The target is a universal stress protein from Skermanella.

Target sequence: MGQLFMVGVDGSDGCRRAVDFAADQAARAGADLLLVHVIEWSRYEFLSPSEVAERHRQRERELEDAQTRLLDPLLDRLKAAGAEPRTAIRFGHGAEELCSAAAESNACQVFIGRRGRSRVTTLLFGGVAGALVQMAPVPVTVVP

Starting minibinder, 94 residues: DDLEKEVELLGVRFRIRLSKDGTLSITITDDNGKPRHVRINIKSVKDEGEVIAVSQLRLGDKKILIRATKNSVTVVVELKNGTISQSTFDLDLQ

In silico complex, binder last:
Amino acid sequence: MGQLFMVGVDGSDGCRRAVDFAADQAARAGADLLLVHVIEWSRYEFLSPSEVAERHRQRERELEDAQTRLLDPLLDRLKAAGAEPRTAIRFGHGAEELCSAAAESNACQVFIGRRGRSRVTTLLFGGVAGALVQMAPVPVTVVP
Amino acid sequence: DDLEKEVELLGVRFRIRLSKDGTLSITITDDNGKPRHVRINIKSVKDEGEVIAVSQLRLGDKKILIRATKNSVTVVVELKNGTISQSTFDLDLQ
């Protein structure tokens, strides 16, 4: 069917610009759009039964917060502009989960916002963008 | 057998070919129609590090970067507003 573009979202100002750019590119290409948010999640080596229960409650709170505070406003804005994006929330390490999500959804391109300066001649990016450009098997577009 | 790959980044089309003699040929085309060509011989360069060649050029208001190593090539497009798209391909030499 059509192509799928994926954009990693995190609530930053750069995220908004990346989402807008990705949506515009998807519209031009006739591609579908998938918004993915990764919740960074540490593992504990030992947890008591009460700590396991608290971790589950915290996970549910983080899912609800991500949906209502981050994804829903972005969806509302994109739907108002005529787009029909899909969303996904994942737990784990940012770049790894974005790569896994892109592979699982057969995304042909990944978009992400920039947090730091980049040097085109050295291809250095900070944070998740830097890890993603190293790991992804598809084109990665970094939006300032 | 020659290797051939294609990718399009931000309206710029890259056609990447690796010949048996170790010549890496990259044809770069945009909507304005005049192709640009970059050639790199990857067999003749000693492997002292990661990168054996960097080529930089402009197509209109877009900046193009090609970075090659002995076993990979990365193509990059940068727009005026700082948006960067890139893709990396493995090169398989015998």

Every structure here is predicted, and every outcome comes from comparing computed interfaces rather than from measurement.

## Candidate 1: L10→F

Binder L10 sits in a loop. The starting design has no reliable placement on the target, so what the leucine touches is unknown. Against the target, the L10→F variant is predicted to perform worse than the start. Its placement is also uncertain, leaving no contacts to explain why the larger, aromatic side chain loses. The start remains the template, the best design so far, on which changes are made.

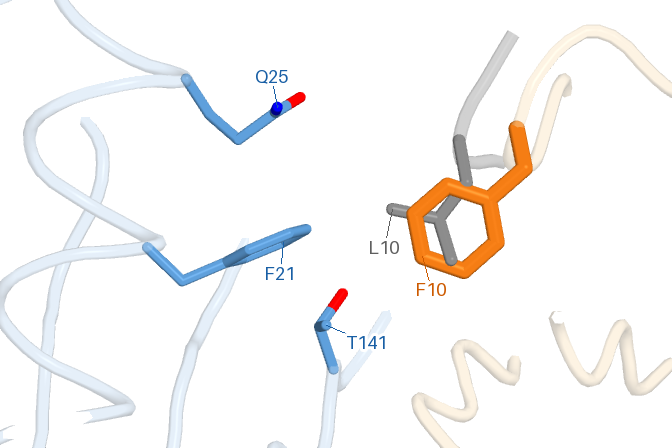
L10→F, with the old side chain in gray, the new one in orange, and target F21, Q25 and T141 in blue. Each close-up shows one of several predicted models, with close polar atoms joined by dashes; only those that persist from model to model count as bonds in the text.

## Candidate 2: T83→F

T83, on the binder's eighth strand, is a small, branched residue with no assignable partners. In the presence of T83→F, predicted binding appears diminished. The candidate finds no dependable pose. The ring may be too bulky here, but that is a guess from chemistry alone. The template keeps its threonine.

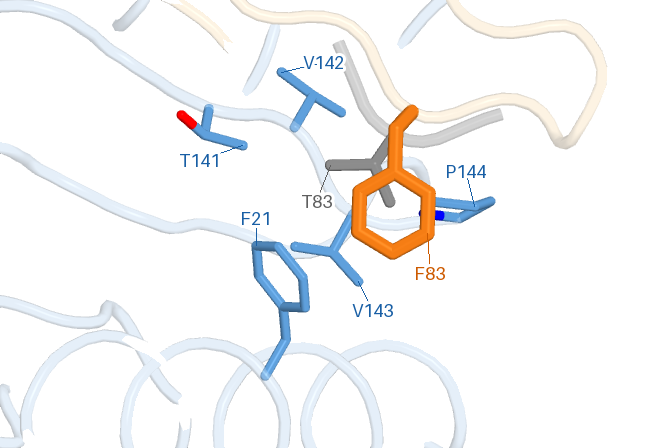
T83→F with target F21, T141, V142, V143 and P144.

## Candidate 3: L9→Y

This change puts a ring and a hydroxyl on the binder's first strand, replacing a leucine whose contacts are unknown. I'd call L9→Y a predicted loser for binding the target. The modelled complex is too uncertain to show why, and L9 stays.

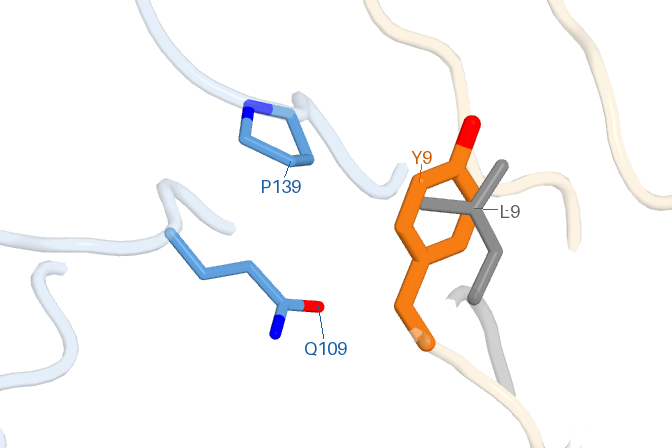
L9→Y with target Q109 and P139.

## Candidate 4: L10→Y

Binder loop residue L10, still without known partners, now becomes tyrosine. The computed verdict on L10→Y is a roughly equivalent binder. No trustworthy pose emerges to explain why tyrosine is tolerated when phenylalanine, which lacks only the hydroxyl, is not. A tie leaves the template as it is.

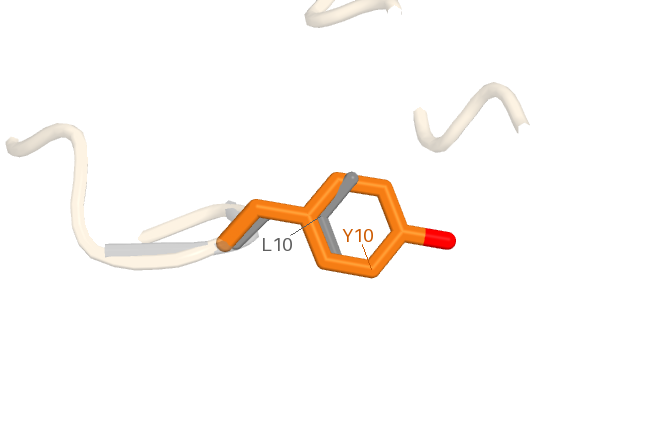
L10→Y, with the old binder laid onto the new pose and no target residue near enough to draw.

## Candidate 5: R67→I

R67 is a long, positively charged residue on the binder's sixth strand, with no defined target contact. Introducing R67→I lowers the binder's predicted affinity. Isoleucine generally suits strands, but that preference is evidently not enough, and the unsettled pose offers no further explanation. The change is dropped.

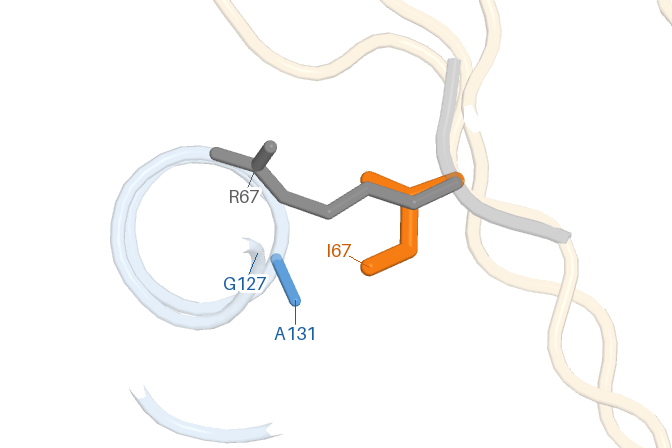
R67→I, with the old binder laid onto the new pose, beside target G127 and A131.

## Candidate 6: K80→P

K80 lies in the loop between the binder's seventh and eighth strands, and its contacts cannot be assigned either. Against the target, the K80→P variant is predicted to perform better than the template.

The binder now has a pose that can be interpreted, yet P80 makes no consistent contact with the target. The benefit is probably indirect: proline restricts the backbone and may hold the loop so that the neighboring strands are well presented. The K80→P design becomes the template.

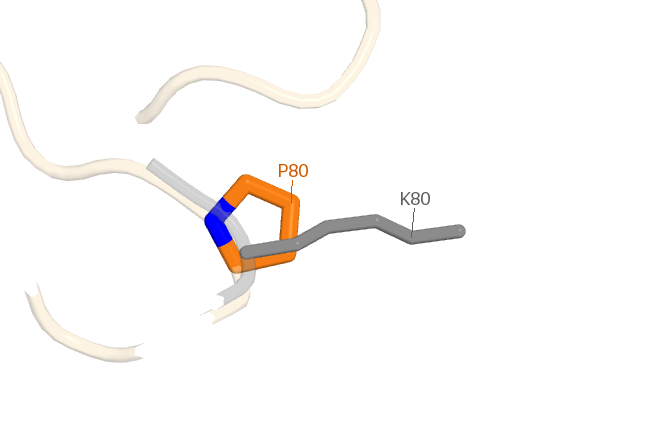
K80→P, with no target residue near enough to draw.

## Candidate 7: V7→N

In the new template, V7 on the binder's first strand just grazes P139 in a target loop. With V7→N, modelled binding appears diminished, and the pose becomes uncertain. Asparagine is polar and less suited to strands than valine, so the loss may reflect a disturbed strand as much as that faint contact. V7 stays.

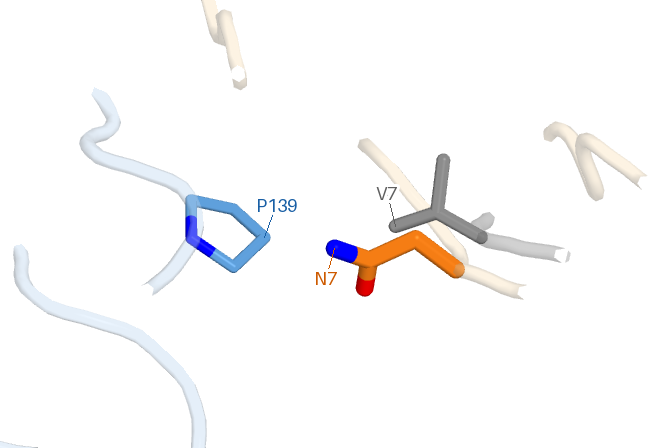
V7→N beside target P139.

## Candidate 8: L79→H

L79, on the binder's seventh strand, rests against F21 in a target helix. I'd call L79→H a heavy loser for predicted binding. The candidate no longer settles into a clear position. Leucine offers the phenylalanine ring a wholly nonpolar surface, which the polar histidine probably replaces poorly. The template is unchanged.

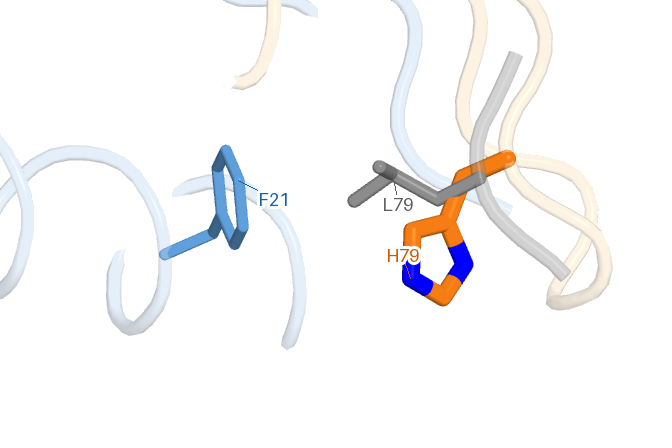
L79→H beside target F21.

## Candidate 9: R67→I

This change returns on the template carrying P80, where binder R67 lies against L123 in a target helix. Introducing R67→I sharply lowers the computed affinity, and no reliable pose remains.

A hydrophobic partner might seem to invite isoleucine. However, arginine has a long, flexible hydrocarbon stem that can cover a leucine while its charged tip stays in water. The shorter, branched isoleucine may be unable to do that job, and R67 is kept.

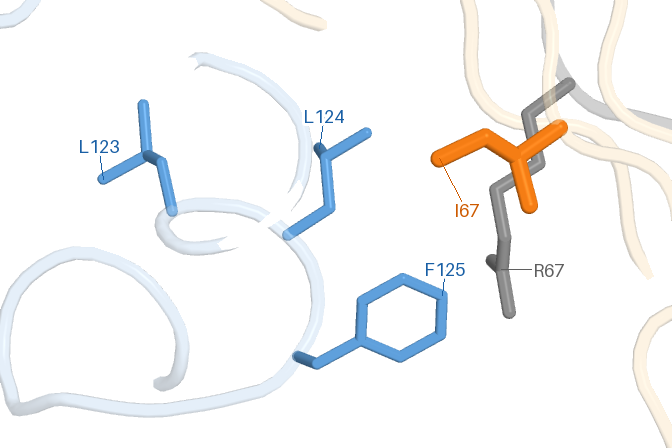
R67→I with target L123, L124 and F125.

## Candidate 10: Q56→A

Q56, on the binder's fifth strand, has no persistent partner on the target. The Q56→A variant is predicted to perform worse than the template, and its placement is unclear. Contacts do not explain this loss, though glutamine may help support the binder's own sheet. Q56 stays, a reminder that a residue without target contacts can still matter.

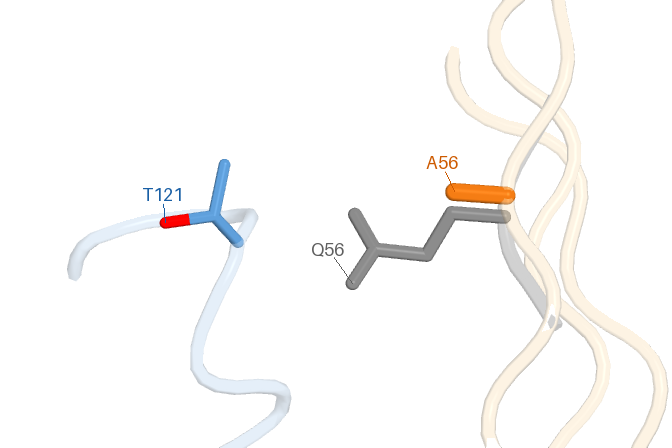
Q56→A with target T121.

## Candidate 11: R67→F

Binder R67, which leans on target L123, is now exchanged for an aromatic residue. In the presence of R67→F, predicted binding appears greatly diminished, and the pose is again unreliable. Both a branched and an aromatic hydrophobe have now lost here, suggesting that arginine's reach, flexibility or charge matters more than added hydrophobicity. The template keeps R67.

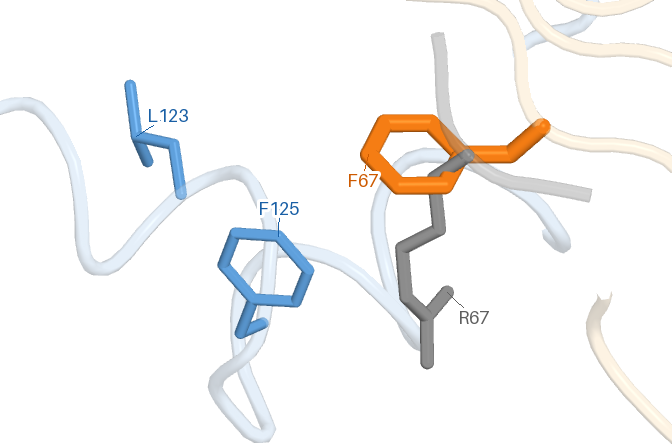
R67→F with target L123 and F125.

## Candidate 12: L10→Y

Tyrosine is tried again at binder L10, which in the current template touches target F21. I'd call L10→Y a predicted loser by a wide margin, and it is dropped.

The new contacts cannot be read with confidence. The same change is about neutral in the starting design, which may simply have no defined fit to spoil. Once leucine is seated against the target, a larger ring may be hard to accommodate.

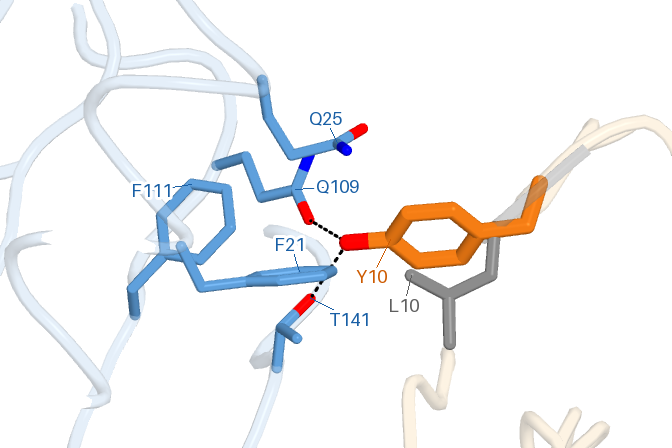
L10→Y with target F21, Q25, Q109, F111 and T141.

## Candidate 13: I84→V

On the binder's eighth strand, I84 meets target F125 with its side chain, while its backbone hydrogen-bonds to the backbone of target strand residue V142. The predicted verdict on I84→V is an essentially equivalent binder.

Valine preserves both the packing and the hydrogen bond. It shares isoleucine's branched, nonpolar character, so the missing carbon seems to matter little in this template. With no gain, I84 is retained.

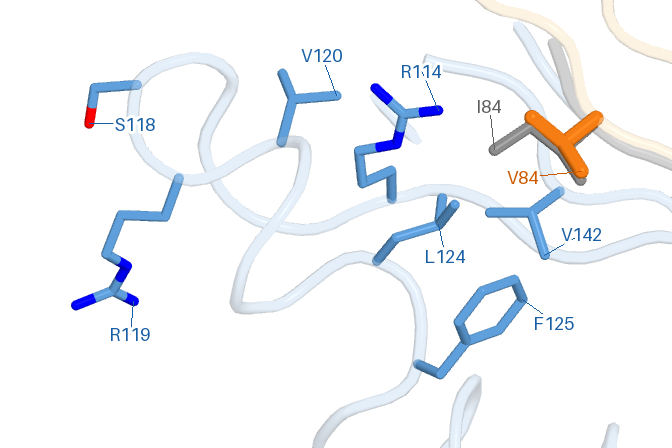
I84→V with target residues including V120, L124, F125 and V142.

## Candidate 14: L79→F

Binder L79, the neighbor of target F21, is this time replaced by another hydrophobic residue. Introducing L79→F lowers the expected affinity. The pose is too doubtful to show any stacking between the rings. Since histidine also loses here, the position may prefer leucine's flexible, aliphatic shape to a flat ring. L79 stays.

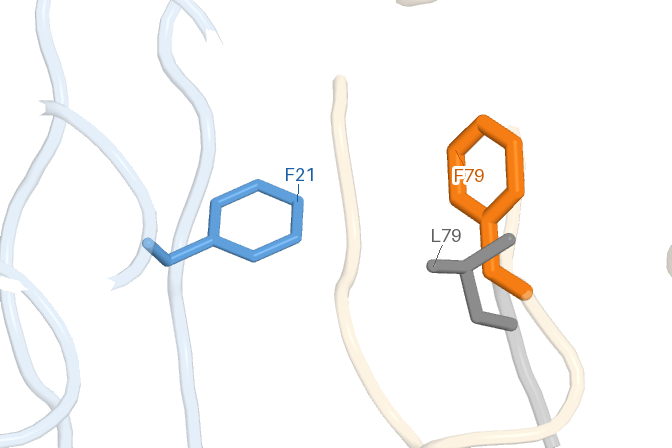
L79→F beside target F21.

## Candidate 15: V76→L and I84→E

V76, on the binder's seventh strand, contacts target L123. Binder I84 touches target F125 and pairs through its backbone with target V142. Against the target, the variant with V76→L and I84→E is predicted to perform worse than the template.

Neither new residue can be placed reliably. Glutamate may bring a charge into a nonpolar patch, or leucine may crowd its neighbors, but neither change is tested alone, so the blame cannot be assigned. Both are dropped.

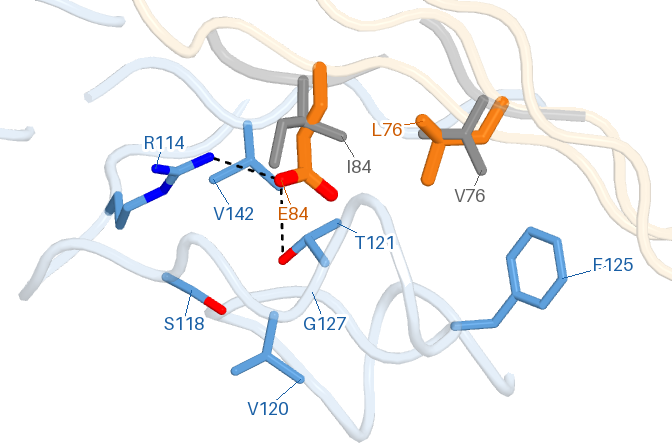
V76→L and I84→E with target residues including R114, V120, F125 and V142.

## Candidate 16: L9→Y

L9, on the binder's first strand, sits against target P139 in this template. With L9→Y, modelled binding appears severely diminished, and the binder loses its defined position. Aromatic rings often pair well with proline, yet tyrosine loses on both templates. It may be too large or too polar for this spot, whether at the interface or within the binder's fold. L9 is kept.

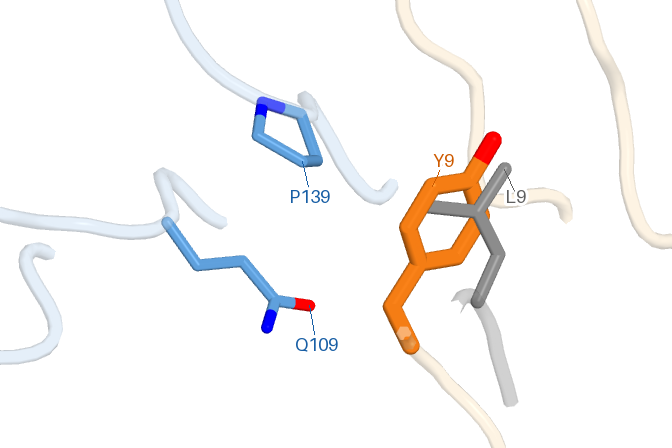
L9→Y with target Q109 and P139.

## Candidate 17: T83→V and S87→R

Both changes fall on the binder's eighth strand, where T83 touches target F21 and V143, and S87 touches target P139. I'd call T83→V with S87→R a predicted winner for binding the target.

V83 keeps the threonine's partners. R87 extends along target P137, V138 and P139 and hydrogen-bonds to the backbone of P137, while binder V7 now sits more fully against target P139. Valine removes a hydroxyl without adding the bulk of the phenylalanine tried earlier, which may suit its nonpolar neighbors, and arginine reaches farther than serine can. Either change could account for the gain, and both join P80 in the template.

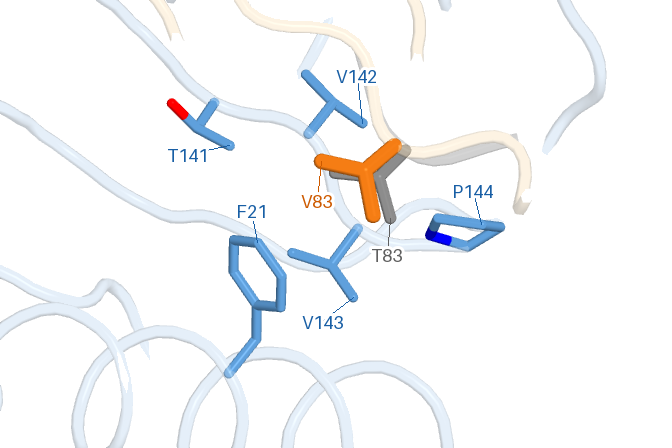
T83→V with target F21, T141, V142, V143 and P144.

## Candidate 18: Q86→A

Q86, also on the binder's eighth strand, lies against V133 in a target helix and forms a backbone hydrogen bond with target V140. The computed verdict on Q86→A is a greatly improved binder.

Alanine keeps those interactions, and the differences appear elsewhere. Binder L65, R67 and T74 all come to rest on target F125. Meanwhile binder I84 gives up its packing with F125, as do binder V7 with target P139 and binder L10 with target F21. A plausible reading is that removing a long, polar side chain from a nonpolar site lets the binder's sheet settle around F125. The change is carried forward.

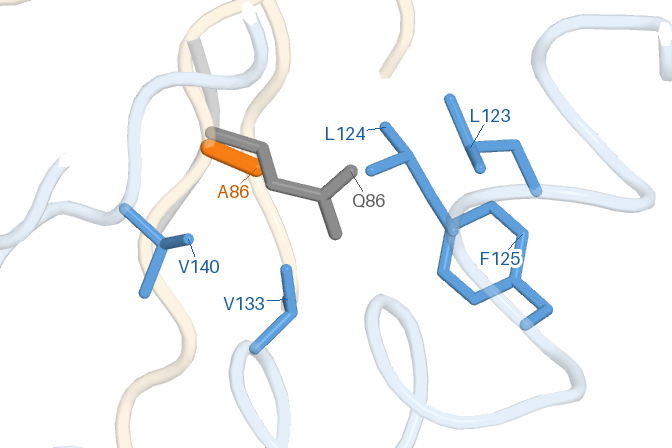
Q86→A with target L123, L124, F125, V133 and V140.

## The resulting design

The best design overall carries K80→P, T83→V, Q86→A and S87→R. It is predicted to bind far better than the start, and its interface is modelled with confidence.

Final sequence: DDLEKEVELLGVRFRIRLSKDGTLSITITDDNGKPRHVRINIKSVKDEGEVIAVSQLRLGDKKILIRATKNSVTVVVELPNGVISARTFDLDLQ

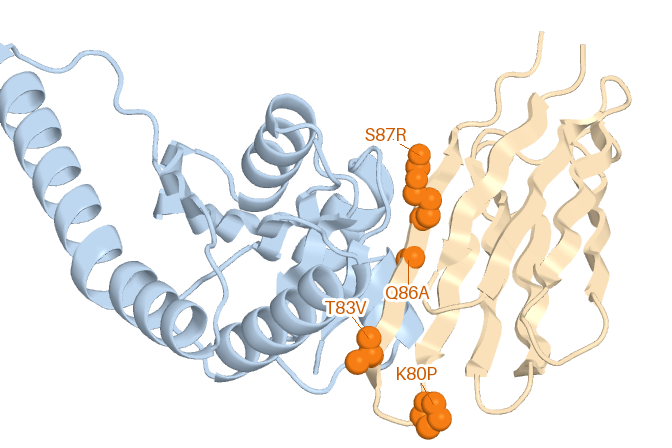
The whole final complex, with the target in pale blue, the binder in pale orange, and side chains that differ from the start as orange spheres.

## What this target wants

The predictions favor a binder whose eighth strand pairs with a target strand, through backbone hydrogen bonds from binder I84 to target V142 and from binder A86 to target V140. Along it, they favor a compact residue such as valine at 83, facing target F21 and P144, and a branched hydrophobe at 84, facing target V120 and L124. At 86, against target V133, small alanine is strongly preferred to glutamine.

Polar side chains complete the modelled strand. Binder S85 hydrogen-bonds to target T141, binder R87 to the backbone of target P137, and binder T88 to target Q134 and the backbone of V133. The evidence for V83 and R87 applies only to the pair.

Beside this strand, the predictions favor covering the target's nonpolar surface. Binder L65, R67 and T74 gather on target F125, with T74 also hydrogen-bonding to target Q134. Binder V76 meets target L124, and binder L9 meets target P139. Proline at binder position 80 appears to help indirectly.

The predictions argue against aromatic rings at binder positions 9, 10, 67, 79 and 83, isoleucine in place of R67, and the combination of L76 with E84. They also favor keeping binder V7 and Q56, despite little or no target contact. Nonpolar as much of this site is, side chains that fit it fare better in these predictions than ones that merely add hydrophobic bulk.